Designing a nanobody against a Streptomyces DUF4873 protein

The chemical problem at this site is that greasy and charged groups sit side by side. The target, a DUF4873 domain-containing protein from Streptomyces, presents strands and loops where leucines lie among acidic residues, an arginine and polar side chains. A binder has to cover the hydrocarbon without stranding polar groups away from water. All structures and outcomes here are computed, and none has been measured.

Target sequence: MKSYTGNAVVLVNAREIEAEVDMRQHIEYVQVGKDHLPGPTSWDGRLSVPAREGWTIESADQPHLLIGDSAAEFLISGGDPSTGEFTIRGNGAQPF

Starting nanobody: EVQLVESGGGLVQAGGSLRLSCVASGIDLERYHLAWYRQPPGNERDWVATIIRDVEIYADSVKGRFTVSRDNAKNTLYLQMNSLEPEDTATYYCWDYRRRIWGQGTLVTVSS

Co-folded model of the target and the binder:
């Protein structure tokens, strides 16, 4: 199980927005015969941006989270755009 | 002053390919975060692809067909477009995230 707490960048609407995140990976395991093989990966956590950017994040089309040399698309699952505090999720490979 | 100049647009039949170029002047391209956007006739600009250092990301509508790359020695960003469809018809723009500047655009027309 991987996790990441620290700085990130949100790529959205021709913008780079500096963010802080606290993210956790989830891996489902599927049974094939007697073997347990890793199945789908997902990830979720908290995203914090400056309050002035909150509505930009909330309205984004295909936002991506960039951490180091990795990026992944995310969806907003909750939060408050007026504060810039969100919960987010993604399917597939995490960017951490 | 930094400028972005796109070229390589034109008329192509569906299924064809084009390679677009975006030449950056005035600064080293490898320090910049760059993207391709496109504006279909009568519509808003849509994101196509982004390259930041070694990270390449693509809009779902072009994934697998378009490839972004750069040649730092020539200060040029490329967009290789394969398997073109009429829906890819648009003016294509280069975008610099940090300086918030657009190029002038290059028109791509894909005929059926």
């Amino acid at each position: 199980m991987k996790s990441y707490t620290g700085n990130a960048v949100v790529l959205v609407n021709a913008r780079e927005i500096e963010a802080e995140v606290d993210m956790r990976q989830h891996i489902e395991y599927v049974q094939v015969g007697k073997d347990h093989l890793p199945g789908p990966t997902s990830w979720d956590g908290r995203l914090s941006v400056p309050a002035r950017e909150g509505w930009t994040i909330e309205s984004a089309d295909q936002p991506h989270l960039l951490i180091g040399d990795s990026a992944a698309e995310f969806l907003i699952s909750g939060g408050d755009p007026s504060t810039g505090e969100f919960t987010i999720r993604g399917n597939g490979a995490q960017p951490f | 002053e930094v400028q972005l100049v796109e070229s390589g647009g034109g008329l192509v039949q569906a299924g064809g390919s084009l390679r677009l170029s975006c030449v950056a002047s005035g600064i080293d391209l490898e320090r910049y975060h760059l993207a391709w956007y496109r504006q279909p006739p009568g519509n808003e600009r849509d994101w196509v692809a982004t390259i930041i250092r070694d990270v390449e990301i693509y809009a779902d509508s072009v994934k697998g067909r378009f490839t972004v790359s750069r040649d730092n020695a020539k200060n040029t960003l490329y967009l290789q477009m394969n398997s073109l469809e009429p829906e890819d018809t648009a003016t294509y723009y280069c975008w610099d995230y940090r300086r918030r500047i657009w190029g002038q655009g290059t028109l791509v027309t894909v005929s059926s």

Numbering runs sequentially along each chain, without an antibody scheme. Residues belong to the binder unless identified as the target's. Each candidate is built on the best design so far, the incumbent, and is discarded unless it improves on it.

The first candidate combines E30R and I57V. Glu30 in CDR1 has no steady contact, while Ile57 in CDR2 rests against target His64. The pair is expected to weaken binding. No reliable pose emerges, so neither substitution can be singled out.

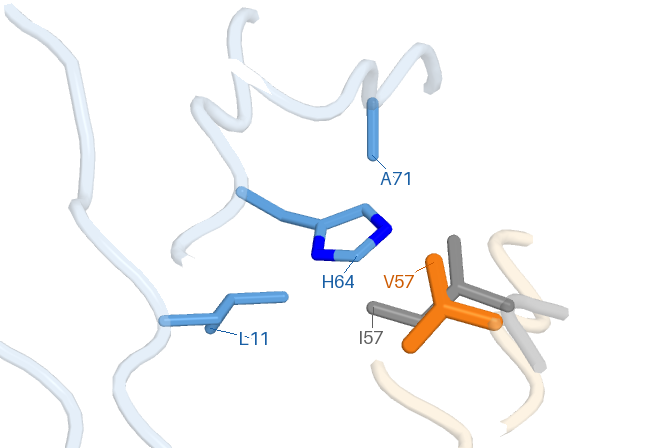
I57V near target Leu11, His64 and Ala71, with the old side chain gray, the new one orange and target residues blue. Only one of the repeated predictions is pictured each time, with dashes for its possible hydrogen bonds; some don't hold up in repeat predictions, and the text doesn't count them.

Y97I and R98H alter CDR3, where Tyr97 lies across target Ala14, Arg15 and Glu16, and Arg98 grazes that glutamate. Together they appear to disfavor binding in the model. The placement becomes uncertain, leaving no contacts to interpret.

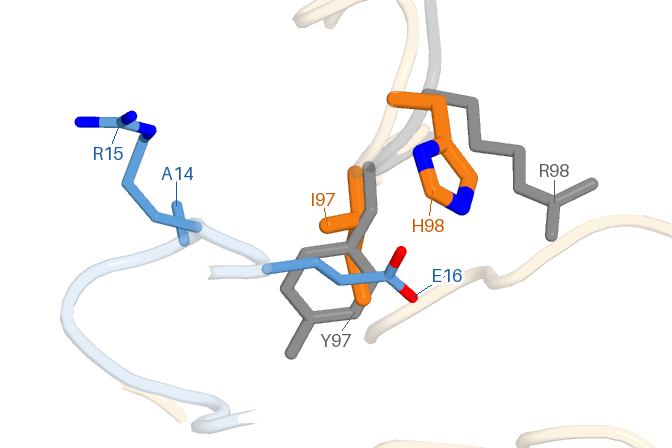
Y97I and R98H, overlaid on the earlier pose, with target Ala14, Arg15 and Glu16.

I52V shortens a CDR2 residue touching target Leu11 and Leu66, and Y97E replaces the same CDR3 tyrosine. When both enter the incumbent, predicted binding improves, and they are kept. Val52 meets target Glu16, while Glu97 lies against target Ala14 and Arg15, whose charge it may complement. The interface also shifts: Tyr37 and Trp95 lose hydrogen bonds to the target's Ala14 backbone, Thr50 gains one to its Asn13 backbone, and Ile57 reaches its Leu11.

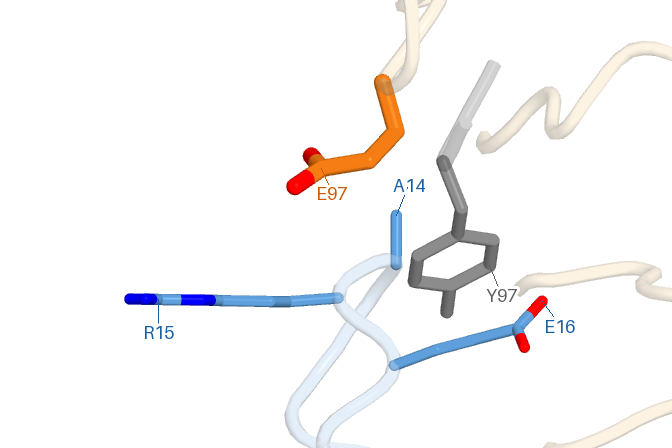
Y97E with target Ala14, Arg15 and Glu16.

Next come V52Y and W95L. Val52 touches target Glu16, and Trp95 in CDR3 brushes target Ala14. The predicted outcome is a large loss of affinity, with no dependable pose. Tyrosine may crowd the interface, or leucine may leave a gap beneath CDR3.

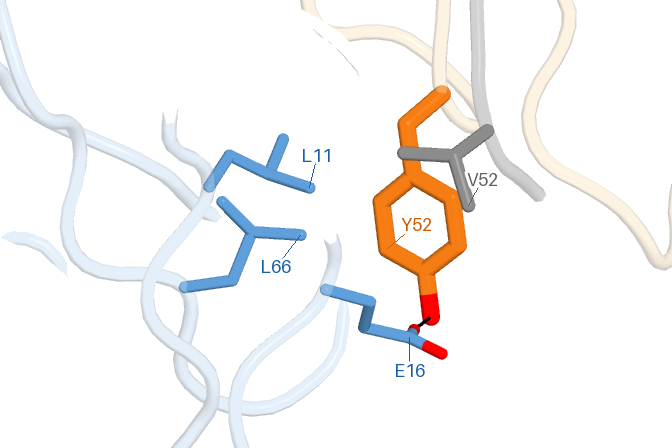
V52Y with target Leu11, Glu16 and Leu66.

D54R reverses a CDR2 charge close to target Asp69, and I57G removes the side chain covering target Leu11 and His64. The modelled binding is likely much worse than the incumbent's. No convincing complex forms. Any relief of charge repulsion may be outweighed by lost hydrophobic packing and a floppier backbone.

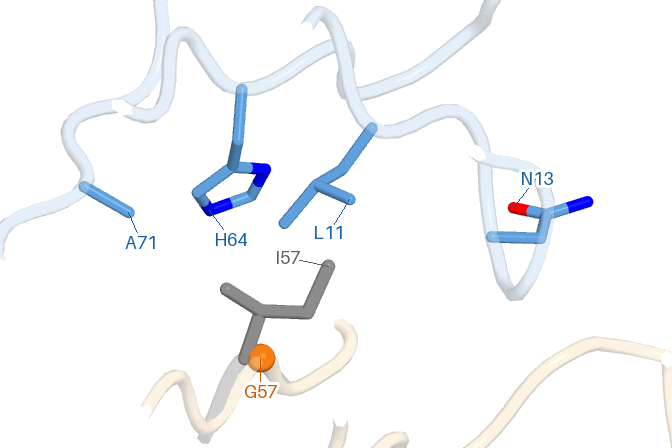
I57G, overlaid on the earlier pose, with target Leu11, Asn13, His64 and Ala71.

E30R returns with H33T. Glu30 still lacks a steady partner, whereas His33 in CDR1 packs against and hydrogen-bonds to target Glu16. This variant is predicted to bind far more strongly and becomes the incumbent. Thr33 keeps the hydrogen bond and now packs against target Ala14, suggesting that a compact donor suits this spot. Arg30 makes no lasting contact, though it could help electrostatically against an acidic target.

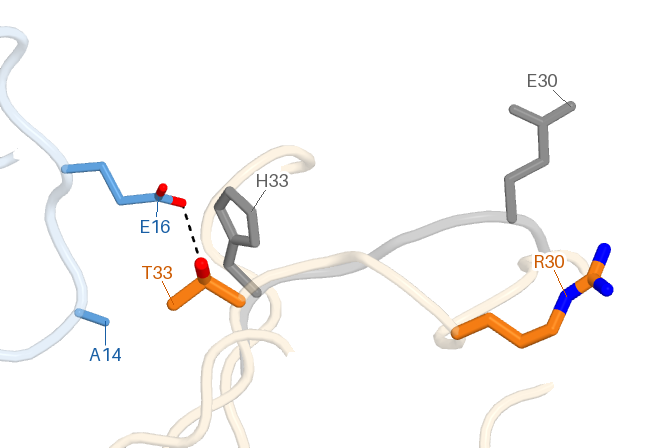
H33T and E30R with target Ala14 and Glu16.

R31N changes a CDR1 residue without a steady contact, and I57V trims the isoleucine on target Leu11 and His64. The pair is expected to leave binding about as is, so the incumbent stays. Asn31 finds no partner, and Val57 keeps both contacts, so valine seems tolerable here. Thr50 picks up target Leu11, while Asp60 loses a hydrogen bond to target Gln62.

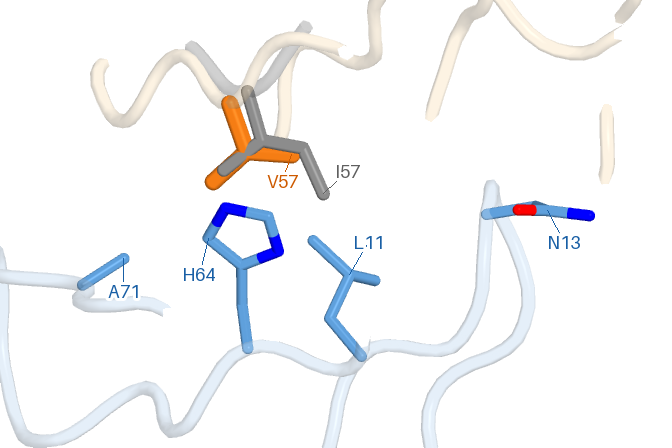
I57V with target Leu11, Asn13, His64 and Ala71.

A59G and W95F shrink two lightly engaged residues: Ala59 in CDR2 skims target Gln62, and Trp95 skims target Ala14. Together they appear to disfavor binding in the prediction. Gly59 stays near the glutamine, but Phe95 loses steady contact. Such small differences explain little, and the cost may lie in the nanobody's own rigidity.

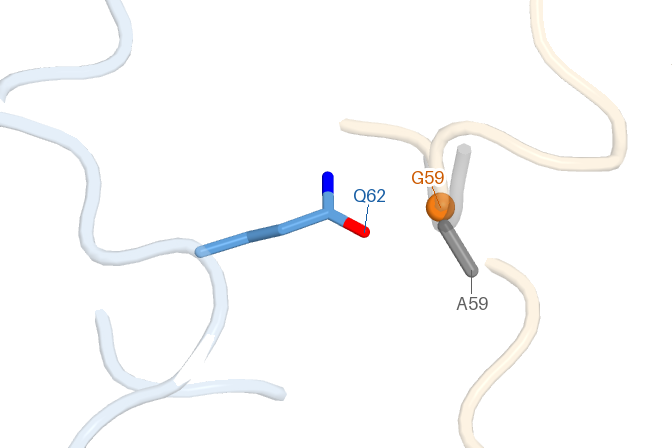
A59G with target Gln62.

T33V and A35G both alter CDR1. Thr33 engages target Ala14 and Glu16, and Ala35 just reaches that alanine. With these in the incumbent, computed binding declines sharply and the pose becomes unreliable. Valine has threonine's shape without its hydroxyl, so the lost hydrogen bond is a plausible cause, though the glycine may contribute.

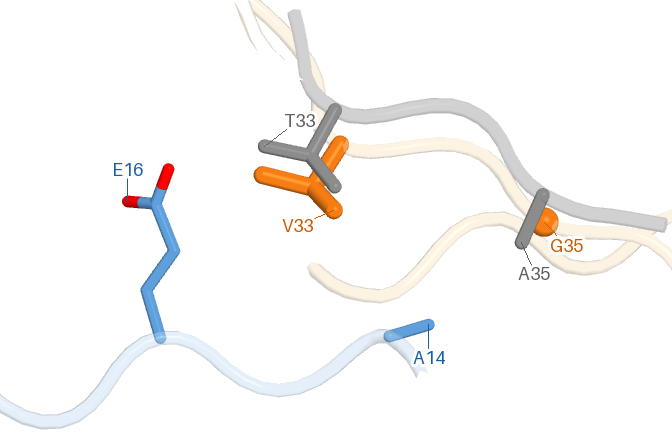
T33V and A35G with target Ala14 and Glu16.

A35I enlarges the alanine beside target Ala14, while Y58N replaces a CDR2 residue whose backbone hydrogen-bonds to target Gln62. The predicted outcome is a large loss of affinity. No trustworthy pose remains. Isoleucine may not fit, or the tyrosine ring may be needed to support its strand.

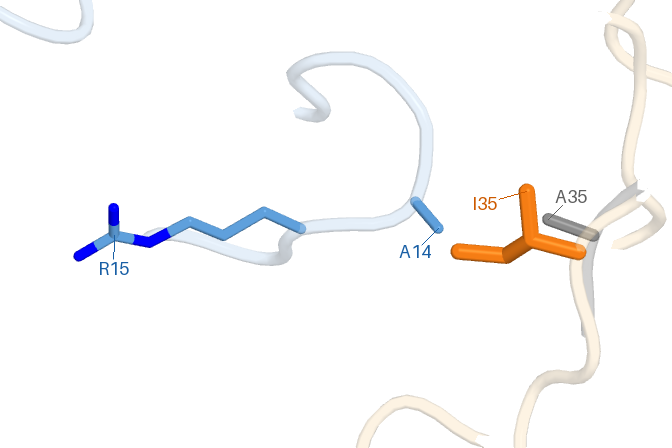
A35I, overlaid on the earlier pose, with target Ala14 and Arg15.

Y58L and A59L put leucines at the two positions bordering target Gln62, one bonded through its backbone and one barely in reach. Predicted binding is likely worse than the incumbent's. Both contacts survive, but framework Lys63 loses its salt bridge to target Glu73, perhaps because this edge of the interface shifts.

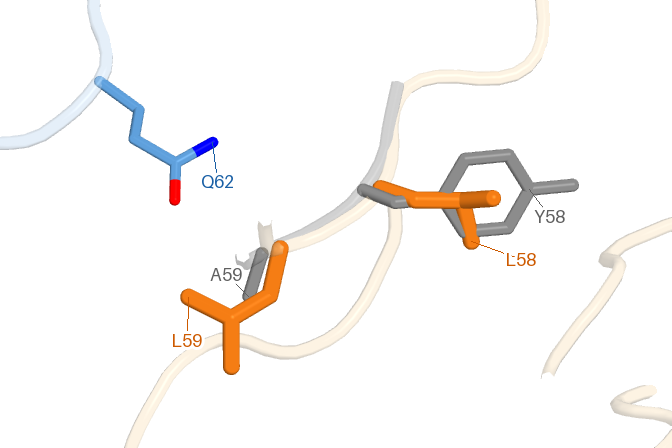
Y58L and A59L with target Gln62.

T50P accompanies I57V. Thr50 in CDR2 hydrogen-bonds to the target's Asn13 backbone and touches its Ala14, while Ile57 covers its Leu11 and His64. The variant is predicted to bind far less strongly, and it has no settled pose. Since Val57 was tolerated earlier, proline is the likelier cause: it cannot donate a hydrogen bond and tends to distort strands.

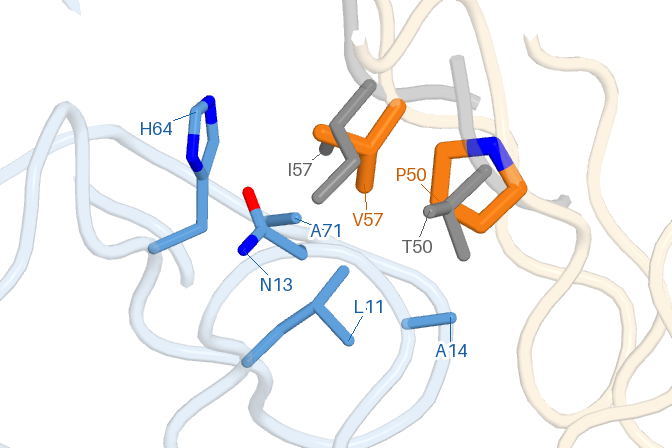
I57V and T50P with target Leu11, Asn13, Ala14, His64 and Ala71.

V52H and I57G replace the two residues now resting on target Leu11, with Ile57 also touching target His64. The pair is expected to weaken binding greatly. The model cannot place the binder with confidence, plausibly because a polar ring and a glycine make poor cover for a leucine.

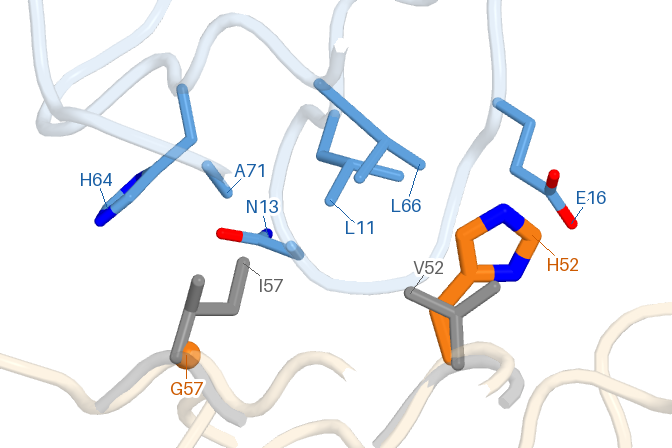
I57G and V52H, overlaid on the earlier pose, with target Leu11, Asn13, Glu16, His64, Leu66 and Ala71.

L29I changes a CDR1 residue with no steady contact, and A59H enlarges the alanine near target Gln62. Together they appear to favor binding in the model, and both carry forward. His59 lightly touches target Asp61 and Gln62, while Ile29 stays clear. A polar ring may suit that polar edge, but these faint contacts hardly explain the gain.

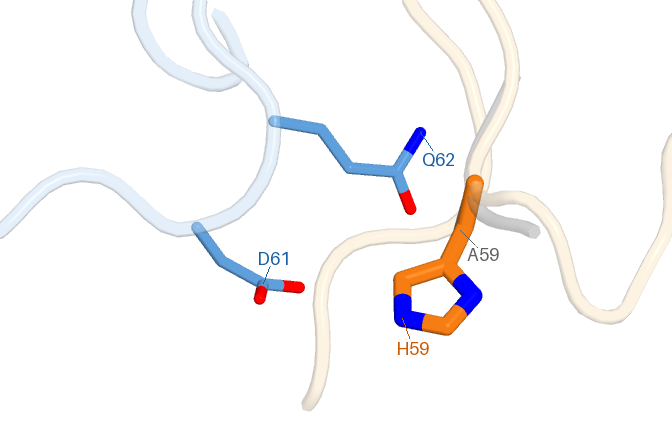
A59H with target Asp61 and Gln62.

R53A truncates a CDR2 arginine that brushes target Leu66 and Gly68, and I57L reshapes the side chain on target Leu11 and His64. When they enter the incumbent, predicted binding declines steeply, and no credible pose is found. Losing positive charge near an acidic loop could matter, as could the altered branching at 57.

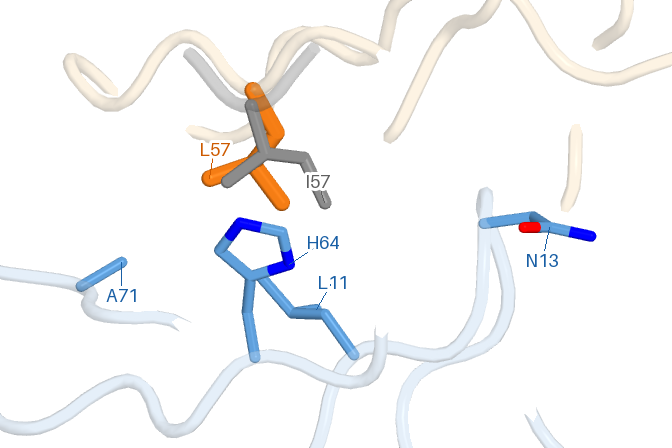
I57L with target Leu11, Asn13, His64 and Ala71.

R53W is paired with I57L at the same two positions. The predicted outcome is a large loss of affinity. Trp53 lands on target Asp69, and Leu57 keeps target Leu11 but loses His64. Val55 comes off target Leu66 and Asp69, and Thr33 off target Ala14. New contacts, including a hydrogen bond from Glu97 to the target's Glu16 backbone, apparently fail to compensate.

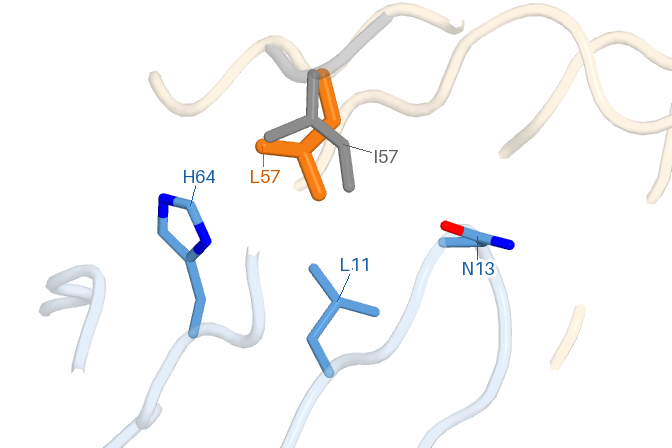
I57L, with the old binder overlaid on the new pose, near target Leu11, Asn13 and His64.

R53Y replaces that arginine, and H59A removes the histidine skimming target Asp61 and Gln62. Modelled binding is likely worse than the incumbent's. Tyr53 packs against target Leu66 and Asp69 and hydrogen-bonds to the target's Gly68 backbone, yet Val55 loses its packing and Ala59 has no steady partner. Asp60 also nears target Asp61, so repulsion may offset the tyrosine's gains.

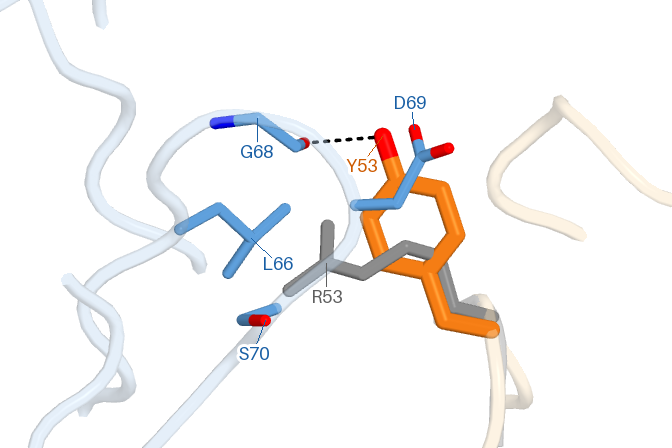
R53Y, with the old binder overlaid on the new pose, near target Leu66, Gly68, Asp69 and Ser70.

I57T puts a hydroxyl where isoleucine covers target Leu11 and His64, and H59A again removes the ring by target Asp61 and Gln62. This variant is predicted to bind far less strongly. Thr57 only grazes target Asn13, Gln62 and His64, Ala59 loses contact, and Val55 disengages. Threonine is probably too polar for this patch.

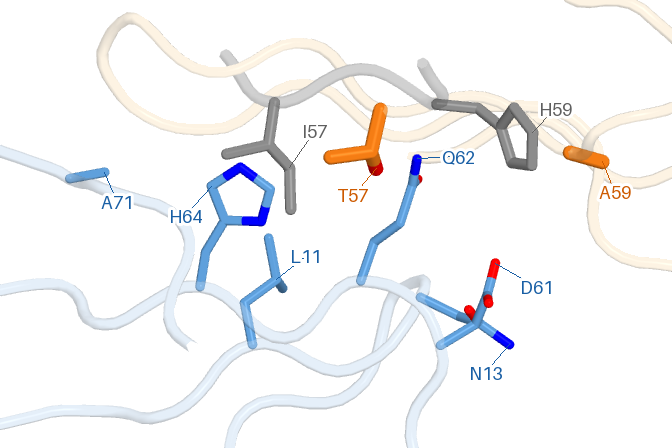
I57T and H59A with target Leu11, Asn13, Asp61, Gln62, His64 and Ala71.

R53L and W95F replace the residues brushing target Leu66 and Gly68, and target Ala14, respectively. The pair is expected to weaken binding greatly. Leu53 meets target Asp69 and Ser70, polar company for a leucine, and Phe95 has no steady contact. Arg31 gains a salt bridge to target Asp69, but Val55 loses its packing and Tyr58 its backbone hydrogen bond, suggesting a poorer seating overall.

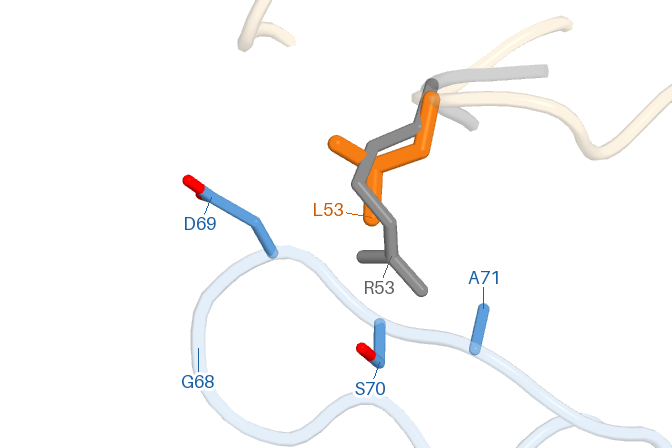
R53L, with the old binder overlaid on the new pose, near target Gly68, Asp69, Ser70 and Ala71.

The best design carries L29I, E30R, H33T, I52V, A59H and Y97E. It has a confidently modelled interface and is predicted to bind far better than the starting nanobody.

Final sequence: EVQLVESGGGLVQAGGSLRLSCVASGIDIRRYTLAWYRQPPGNERDWVATIVRDVEIYHDSVKGRFTVSRDNAKNTLYLQMNSLEPEDTATYYCWDERRRIWGQGTLVTVSS

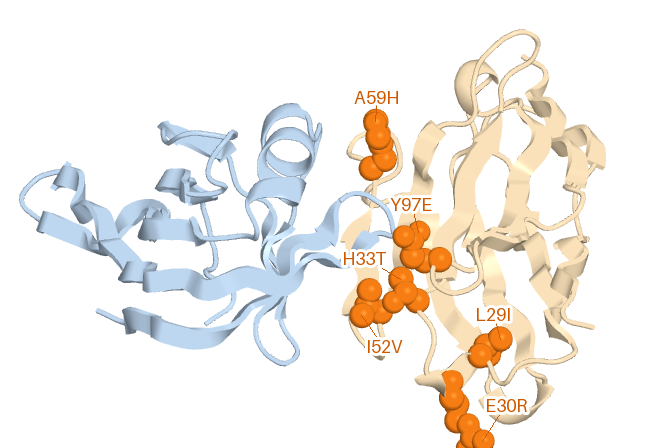
The final complex, target pale blue and binder pale orange, with side chains that differ from the start as orange spheres.

The predictions favor compact, branched hydrophobic residues over the target's Leu11, His64 and Leu66, supplied by Val52, Val55 and Ile57. Around the target's Asn13 to Glu16, they favor small hydrogen-bond donors, Thr33 and Thr50, with Glu97 beside the target's Arg15. Framework Trp47 packs against target Asn13 and Gln62, Tyr58 and Asp60 hydrogen-bond to that glutamine, His59 sits alongside, and Lys63 pairs with target Glu73.

Because every candidate changes two positions, the cautions are inferences. The models argue against rings at 52, proline at 50, losing the hydroxyl at 33, resizing Ala35, and glycine, threonine or leucine at 57. They also favor keeping Arg53 and Trp95 despite their light contacts. Above all, they disfavor buying a new contact at the price of the hydrophobic packing that CDR2 already provides.